Client: My target is a DUF4242 domain-containing protein: MPHVLAKLKNVPLETIKAILEKDKAFHASQGMYLEYLWQNADDENEVQFLFKIDNLDKTKALIHKLHTDALVQDLNANLPEMTYLK

The starting binder is a nanobody: QVQLQESGGGLVMTGGSLRLSCAVSGRTLSSLAVAWFRQAPGKEREFVSGMRLSPDFTYSADSVKDRFTISRDKTKNTVYLQMNSLKPEDTAVYYCAAAYYNGLIAVDSGDSYKYWGQGTQVTVSS

Structure prediction before any mutation:
């Protein structure tokens, strides 16, 4: 069952937690289901979160588009590092 | 750069309807979040309704979700707020706001948005 792990730096845990909770319906509409959210034990401003995903290729295409568009508009966009797991 | 221009405000009777428009100019609408906020005199600015673009997904404050609908015209780079069944408490200056996002945005927080229009007045009389 495919998953994607996101690592995002320079953000407080509570900020990301609030966003993920509010976007549960949005993520489900894209076949993404949050399973875990962790804070780095050695860096309180780094979080990692794991999604179960319905379709690996669809999620890769969506994330690639979102990240590409963000960088075109802001070279300093704070983008999560994504690791796809199967 | 993104620039926003609101239009469609005005005076309307209680129970009436208005459609606000937010014309978005700049490079592209892809991966843009667009939201409407409002501010009444003596009150803090509050979220009304917002949407993510490509893929489209909408959000509305509980106080308006049965009366207000956010939408967009894909051919005109324009986002609309259809406001029905207007009440005097809807009287406010309405602002359009936008941000690019990386998949993570607090849609209902004004701090999420980098670009803001000048606002359009909506006045609902009894």
């Amino acid at each position: 069952m495919p998953h994607v792990l996101a690592k995002l730096k320079n953000v407080p845990l509570e900020t990301i937690k609030a966003i993920l909770e509010k976007d549960k319906a949005f993520h489900a509409s894209q076949g993404m289901y949050l399973e875990y959210l962790w804070q780095n034990a050695d860096d309180e401003n780094e979080v990692q979160f794991l999604f179960k995903i319905d379709n690996l290729d669809k999620t890769k295409a969506l994330i690639h588009k979102l990240h590409t568009d963000a960088l075109v508009q802001d070279l300093n966009a704070n983008l999560p590092e994504m690791t796809y797991l199967k | 750069q993104v620039q926003l221009q609101e239009s469609g405000g005005g005076l309307v009777m209680t129970g009436g309807s208005l459609r606000l428009s937010c014309a978005v100019s700049g490079r592209t609408l892809s991966s843009l979040a667009v939201a409407w906020f409002r501010q009444a005199p003596g009150k803090e600015r509050e979220f009304v309704s917002g949407m993510r673009l490509s893929p489209d997904f909408t959000y509305s404050a509980d106080s308006v979700k049965d009366r207000f609908t956010i939408s967009r015209d894909k051919t005109k780079n324009t986002v609309y707020l259809q406001m029905n069944s207007l009440k005097p408490e809807d009287t406010a200056v309405y602002y359009c706001a936008a941000a690019y996002y990386n998949g993570l945005i607090a849609v209902d927080s004004g701090d999420s948005y980098k670009y803001w229009g000048q606002g359009t007045q909506v006045t609902v009389s009894s």

How does it sit?

Consultant: Every structure and binding effect here is inferred by computation, not observed. Numbering runs sequentially along each chain, without an antibody scheme. The nanobody lies across a mostly helical face. Its CDR1 meets the target's Lys65, Asp69 and Gln73, while CDR2 gathers around Asp23 and Phe26. CDR3 spans Ile19, Lys22, Gln73 and the loop bearing Asn78 and Leu79.

Client: Take Y100N with N102R. The binder's Tyr100 hydrogen-bonds to and rests against the target's Gln73; its Asn102 bonds to the Asn78 backbone and touches Leu79. Does this mutant weaken or strengthen association?

Consultant: It is predicted to weaken it greatly, and no reliable pose emerges. Losing an aromatic ring or crowding the target loop with arginine could each be responsible.

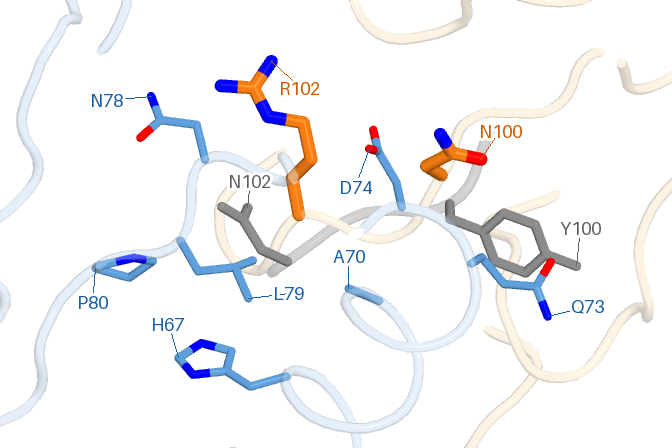
Y100N and N102R near target Gln73, Asn78 and Leu79, with old side chains gray, new ones orange and target residues blue. The close-ups each come from a single predicted structure, whose polar contacts are dashed; the discussion ignores those that don't recur across predictions.

Client: In the binder, Arg52 forms a salt bridge with target Asp23 and lies against Phe26, while Ile105 grazes Ile19 and Asp23. Does R52G with I105H impair binding?

Consultant: Yes, severely, by prediction, leaving the placement uncertain. Glycine can supply neither arginine's charge nor its packing, though the histidine may also contribute.

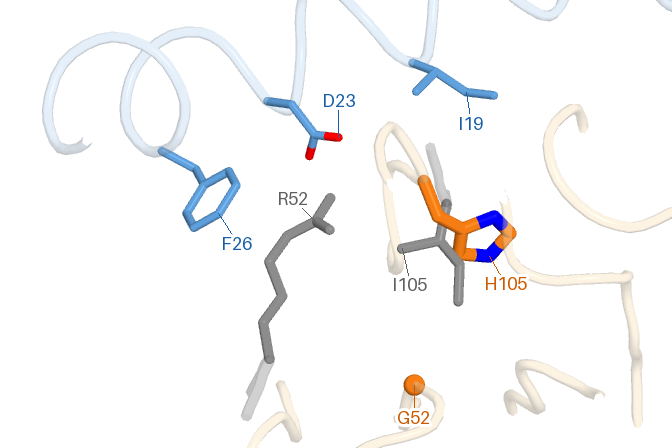
R52G and I105H beside target Ile19, Asp23 and Phe26.

Client: Binder Ser31 hydrogen-bonds to target Asp69, Phe57 covers Ala25, Phe26 and Ser29, and Asn102 holds the Asn78 loop. Up, down or flat after S31L, F57E and N102S?

Consultant: Far down in the prediction, with no trustworthy pose. Glutamate plausibly suits that largely nonpolar patch poorly, but the other replacements disturb hydrogen bonds too.

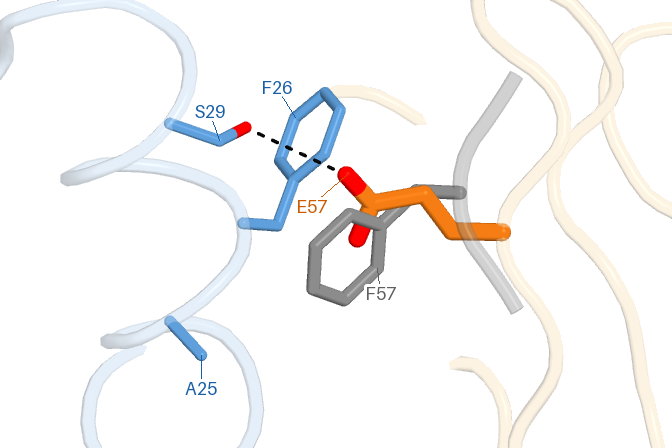
F57E beside target Ala25, Phe26 and Ser29.

Client: I'm considering ordering L104P with A106L. The binder's Leu104 contacts target Ile19 and Phe49, and its Ala106 contacts Ile19. Better or worse?

Consultant: Much better, as modelled, so this becomes the incumbent, the design to beat. Pro104 nestles against the target's Leu8, Ile16 and Ile19, and Leu106 reaches Ala18, Ile19 and Lys22. Proline may stiffen CDR3 while leucine buries more surface, but their shares can't be separated.

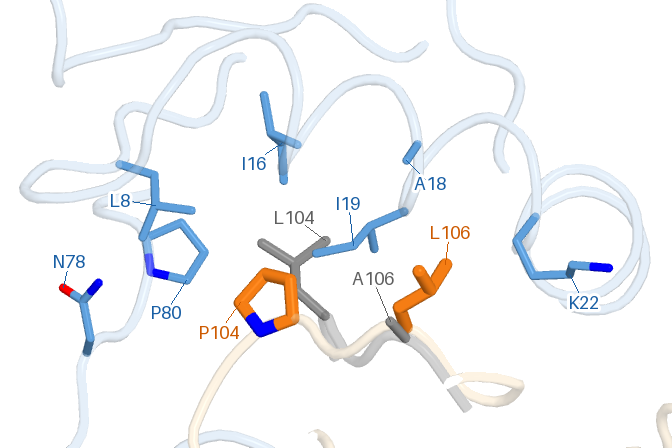
L104P and A106L among target Leu8, Ile16, Ala18, Ile19 and Lys22.

Client: With binder Leu106 lying on the target's Ala18, Ile19 and Lys22, would L106I hurt?

Consultant: Yes, it's predicted to hurt badly, and the binder finds no dependable position. Isoleucine is equally greasy but branches next to the backbone, so shape probably matters here.

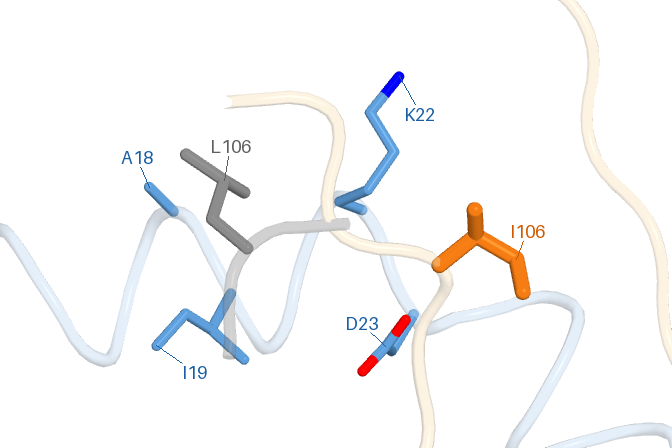
L106I laid onto the earlier pose, by target Ala18, Ile19 and Lys22.

Client: The incumbent's Ser30 only brushes target Lys65 and Asp69. Does S30G weaken or strengthen association?

Consultant: Neither, in the prediction, so the incumbent stays. Gly30 makes no lasting contact, which suggests the serine was contributing little.

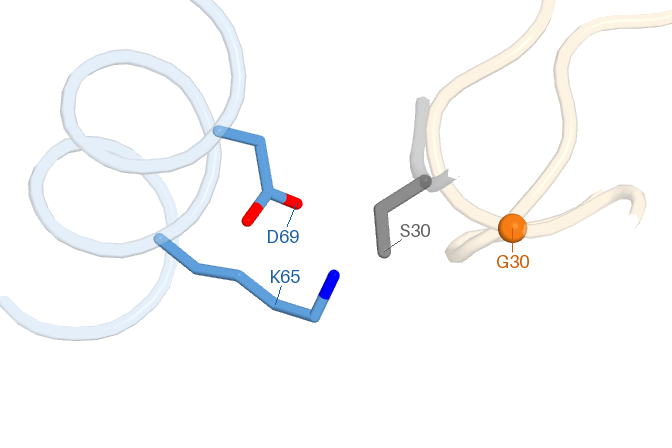
S30G near target Lys65 and Asp69.

Client: Now combine S30G with S54D and I105V. Besides Ser30's light contacts, binder Ser54 skims target Lys65 and Leu66, and Ile105 skims Ile19 and Asp23. Is binding impaired?

Consultant: No, predicted binding improves, and all three replacements enter the incumbent. Asp54 gains a hydrogen bond to target Lys65 involving the backbone, as does binder Ser31 to Asp69. Gly30 and Val105 remain peripheral. An acid near lysine is an appealing explanation, but S54D isn't isolated.

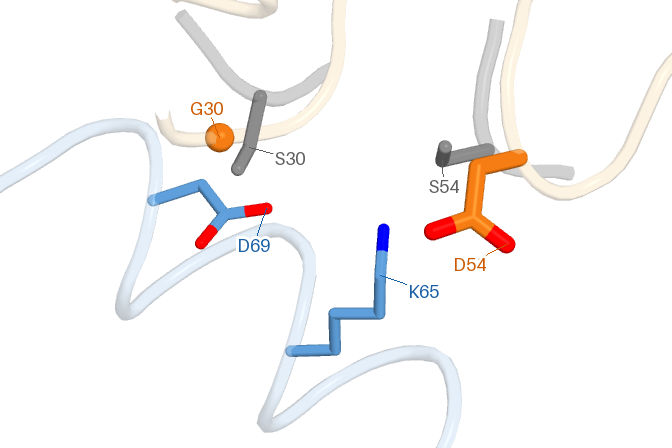
S30G and S54D near target Lys65 and Asp69.

Client: Binder Pro104 sits against target Leu8, Ile16, Ile19 and Pro80; Val105 grazes Ile19 and Asp23; Asp108 forms a salt bridge with Lys22. Up, down or flat with P104I, V105E and D108E?

Consultant: Sharply down, as computed. Glu108 keeps the bridge and Glu105 just grazes Ile19, but Ile104 touches only Leu8 and Asn78. The binder's Asn102 also loses its bond to Asp74, and Leu106 leaves Ala18. CDR3 seems to seat less well, though any of the three could cause that.

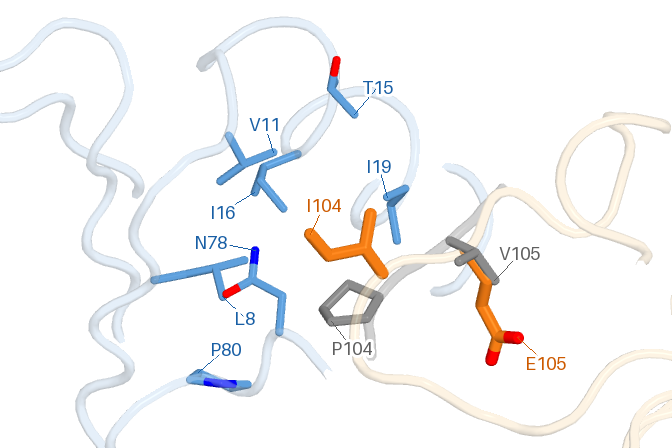
P104I and V105E near target Leu8, Ile16, Ile19 and Asn78.

Client: The binder's Leu53 has no persistent contact with the target. If I order L53W, is it better or worse than the incumbent?

Consultant: Better, by prediction, and it takes over. Trp53 makes no lasting contact either. Elsewhere, binder Tyr59 gains packing on target Lys22 and Tyr100 a hydrogen bond to Gln73, while Ser31 trades its bonds to Lys65 and Asp69 for packing on Asp69. The contacts don't clearly explain the gain; tryptophan may act indirectly on loop shape.

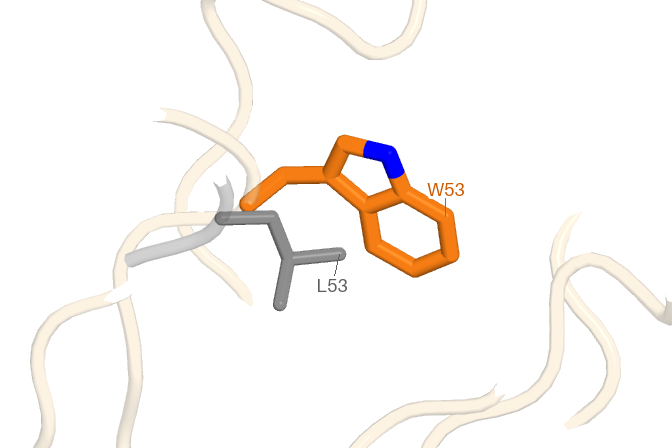
L53W, with no target residue close enough to draw.

Client: Would R52Y with Y100K hurt? Binder Arg52 still engages target Asp23 and Phe26, and Tyr100 bonds to and leans on Gln73.

Consultant: Yes, heavy damage is predicted. Tyr52 retains Phe26 and hydrogen-bonds to Asp23, but cannot form a salt bridge. Lys100 abandons Gln73 and scarcely reaches Asp74. Either loss could account for the drop.

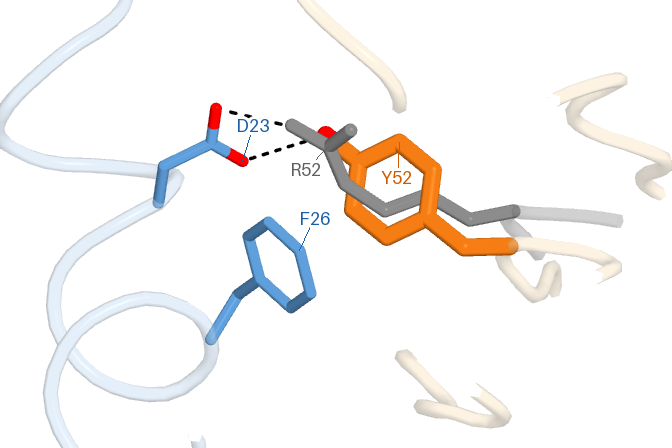
R52Y beside target Asp23 and Phe26.

Client: Binder Tyr59 rests on target Lys22 and hydrogen-bonds to Asp23, while Tyr101 brushes Ala70 and Leu79. Does Y59I with Y101L weaken or strengthen association?

Consultant: It weakens it greatly in the model. Ile59 loses steady contact, Leu101 just grazes Ala70, and the binder's Asn102 loses its Asp74 bond. Tyr59's reach and hydroxyl are the likelier loss, although Y101L may share the blame.

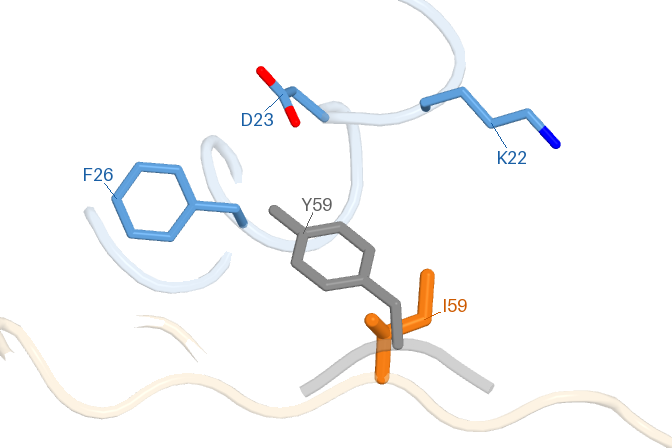
Y59I near target Lys22, Asp23 and Phe26.

Client: Back to binder Leu106, on the target's Ala18, Ile19 and Lys22. Does L106T impair binding?

Consultant: Yes, predicted binding falls steeply. Thr106 keeps Ile19 and Lys22 but misses Ala18, and binder Tyr100 loses its bond to Gln73. Threonine branches early, like isoleucine, reinforcing the inference that leucine's shape fits this helix.

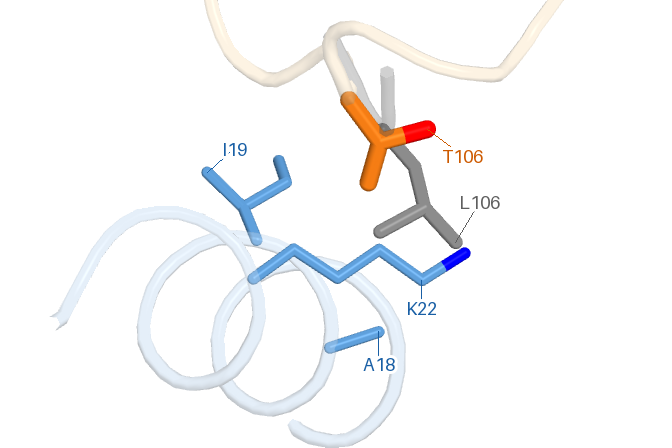
L106T beside target Ala18, Ile19 and Lys22.

Client: Binder Ser31 touches target Asp69, and Tyr101 skims Ala70 and Leu79. Asn102 bonds to Asp74, contacts Ala77 and pairs backbone to backbone with Asn78. Up, down or flat after S31N, Y101H and N102H?

Consultant: Far down, computationally, without a convincing pose. A histidine ring may not fit where asparagine meets that loop, but this mutant can't single it out.

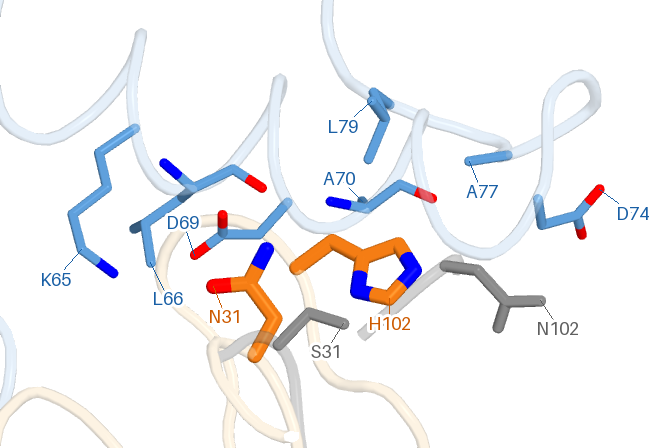
S31N and N102H laid onto the earlier pose, near target Asp69, Asp74 and Ala77.

Client: Suppose I order R52I alone, replacing the binder arginine that pairs with target Asp23 and lies on Phe26. Better or worse?

Consultant: Much worse, as predicted. Ile52 still touches Phe26, but the salt bridge disappears, the binder shifts, and its Tyr59 loses both Lys22 and Asp23. Together with the glycine and tyrosine mutants, this suggests that packing is insufficient here without the positive charge.

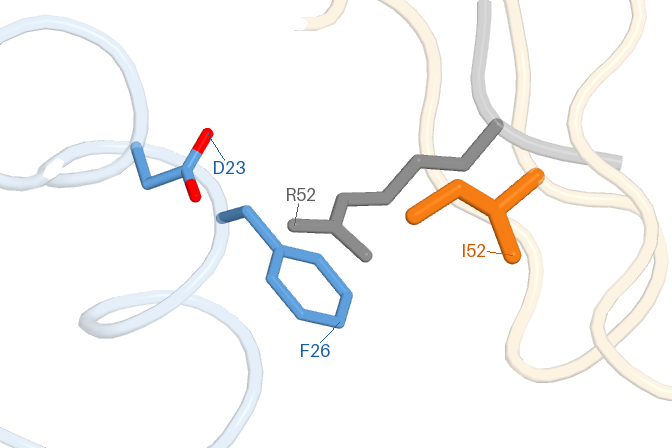
R52I beside target Asp23 and Phe26.

Client: The incumbent's Ser31 sits against target Asp69, and its Asp54 now forms a salt bridge with Lys65. Would S31K with D54T hurt?

Consultant: Yes, it's expected to hurt considerably. Lys31 finds no stable partner despite the nearby acid, and Thr54 merely brushes Lys65 and Leu66. The pose moves, costing binder Tyr100 its bond to Gln73. The lost bridge and lysine's bulk are both plausible causes.

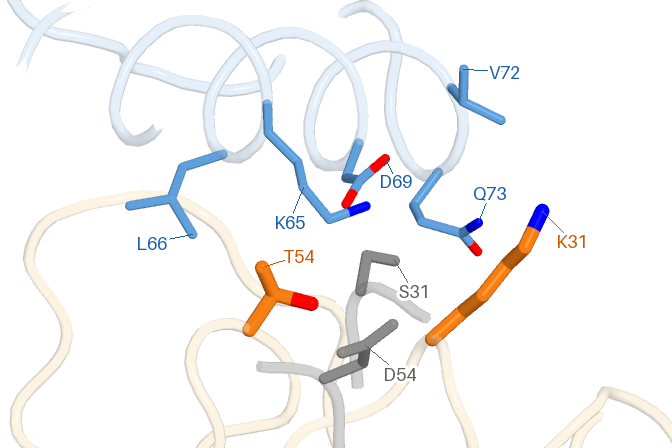
S31K and D54T near target Lys65 and Asp69, with the old binder laid onto the new pose.

Client: Binder Leu106 covers target Ala18, Ile19 and Lys22, and Asp108 pairs with that same lysine. Does L106Y with D108P weaken or strengthen association?

Consultant: The prediction is much weaker association, with no credible placement. Tyrosine may be too large, while proline removes the charge and constrains the backbone.

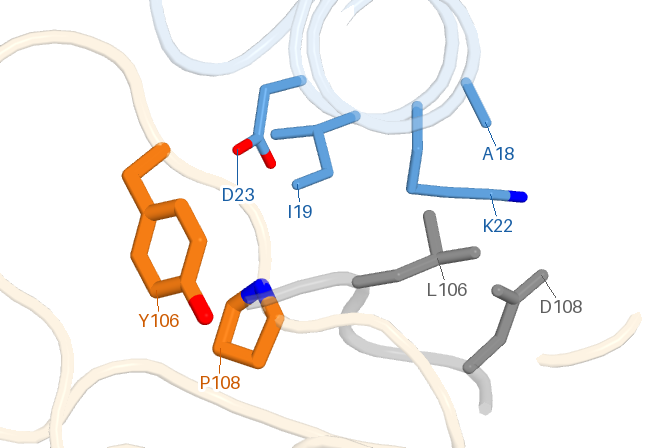
L106Y and D108P laid onto the earlier pose, by target Ala18, Ile19 and Lys22.

Client: In the incumbent, Tyr100 holds target Gln73, Tyr101 grazes Ala70 and Leu79, and Pro104 now rests on Val11 and Ile16. Do Y100R, Y101F and P104H together impair binding?

Consultant: Yes, greatly, in the model. Arg100 preserves the Gln73 contacts and Phe101 still grazes Ala70, but His104 swaps Ile16 for Asn78. The binder's Asn102 loses its bonds to Asp74 and Asn78. As in the Ile104 mutant, removing proline may unsettle CDR3, though neither isolates that effect.

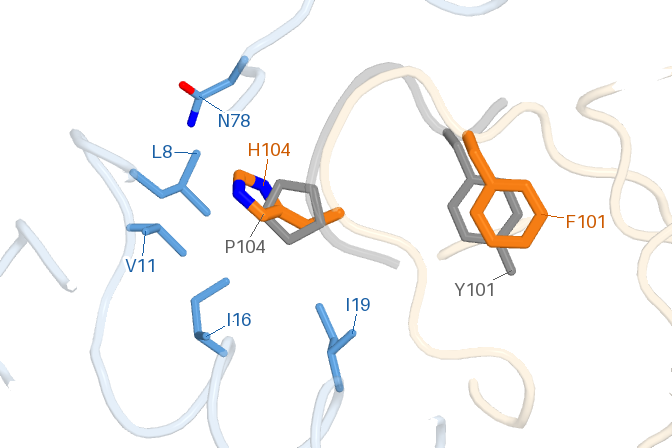
Y101F and P104H near target Val11, Ile16 and Asn78.

Client: Binder Ser31 contacts target Asp69, Asp54 pairs with Lys65, and Gly103 lightly touches Asn78. Up, down or flat with S31K, D54Q and G103S?

Consultant: Far down, by prediction, and the pose is unresolved. Again lysine at 31 accompanies loss of the acid at 54, so their effects stay entangled. Serine might also restrict a turn that glycine permits.

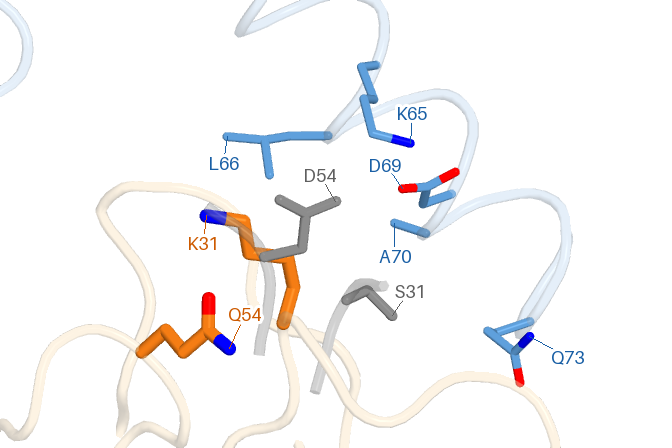
S31K and D54Q near target Lys65 and Asp69.

Client: Which design is best overall?

Consultant: The incumbent carrying S30G, L53W, S54D, L104P, I105V and A106L. Its modelled interface is confident, and it is predicted to bind far better than the start.

Its sequence is: QVQLQESGGGLVMTGGSLRLSCAVSGRTLGSLAVAWFRQAPGKEREFVSGMRWDPDFTYSADSVKDRFTISRDKTKNTVYLQMNSLKPEDTAVYYCAAAYYNGPVLVDSGDSYKYWGQGTQVTVSS

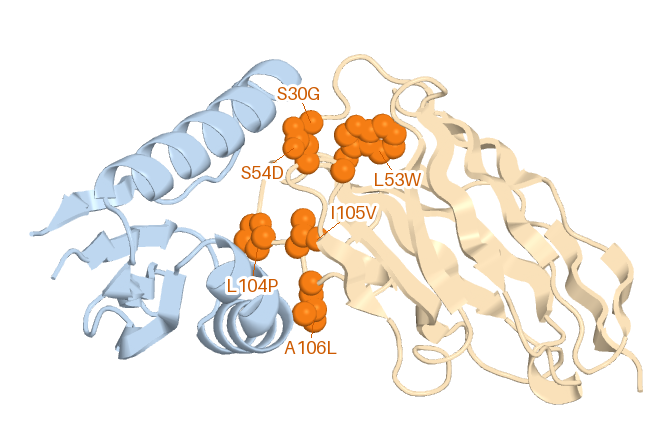
The final complex, with the target pale blue, the binder pale orange and side chains that differ from the start as orange spheres.

Client: So what does this target want from a binder?

Consultant: The predictions favor nonpolar packing surrounded by matched charges. The clearest preferences are binder Arg52, against target Asp23 and Phe26, and Leu106, against Ala18, Ile19 and Lys22. Tryptophan at binder position 53 also helps, apparently indirectly.

Other preferences rest on contacts and combined replacements. They favor acids at binder positions 54 and 108, facing target Lys65 and Lys22, and a compact proline at 104 by Val11 and Ile16. They also favor keeping Phe57 on the Phe26 patch, Tyr59 at Asp23, Tyr100 at Gln73, Asn102 on the Asp74 to Asn78 loop, and a small Ser31 by Asp69. Pro55 also packs against target Phe26, but no mutant tests it.

Position 30 tolerates losing its side chain. The predictions argue against an uncharged residue at 52, early branching at 106, and combinations that strip away the polar contacts at 54, 59 or 102.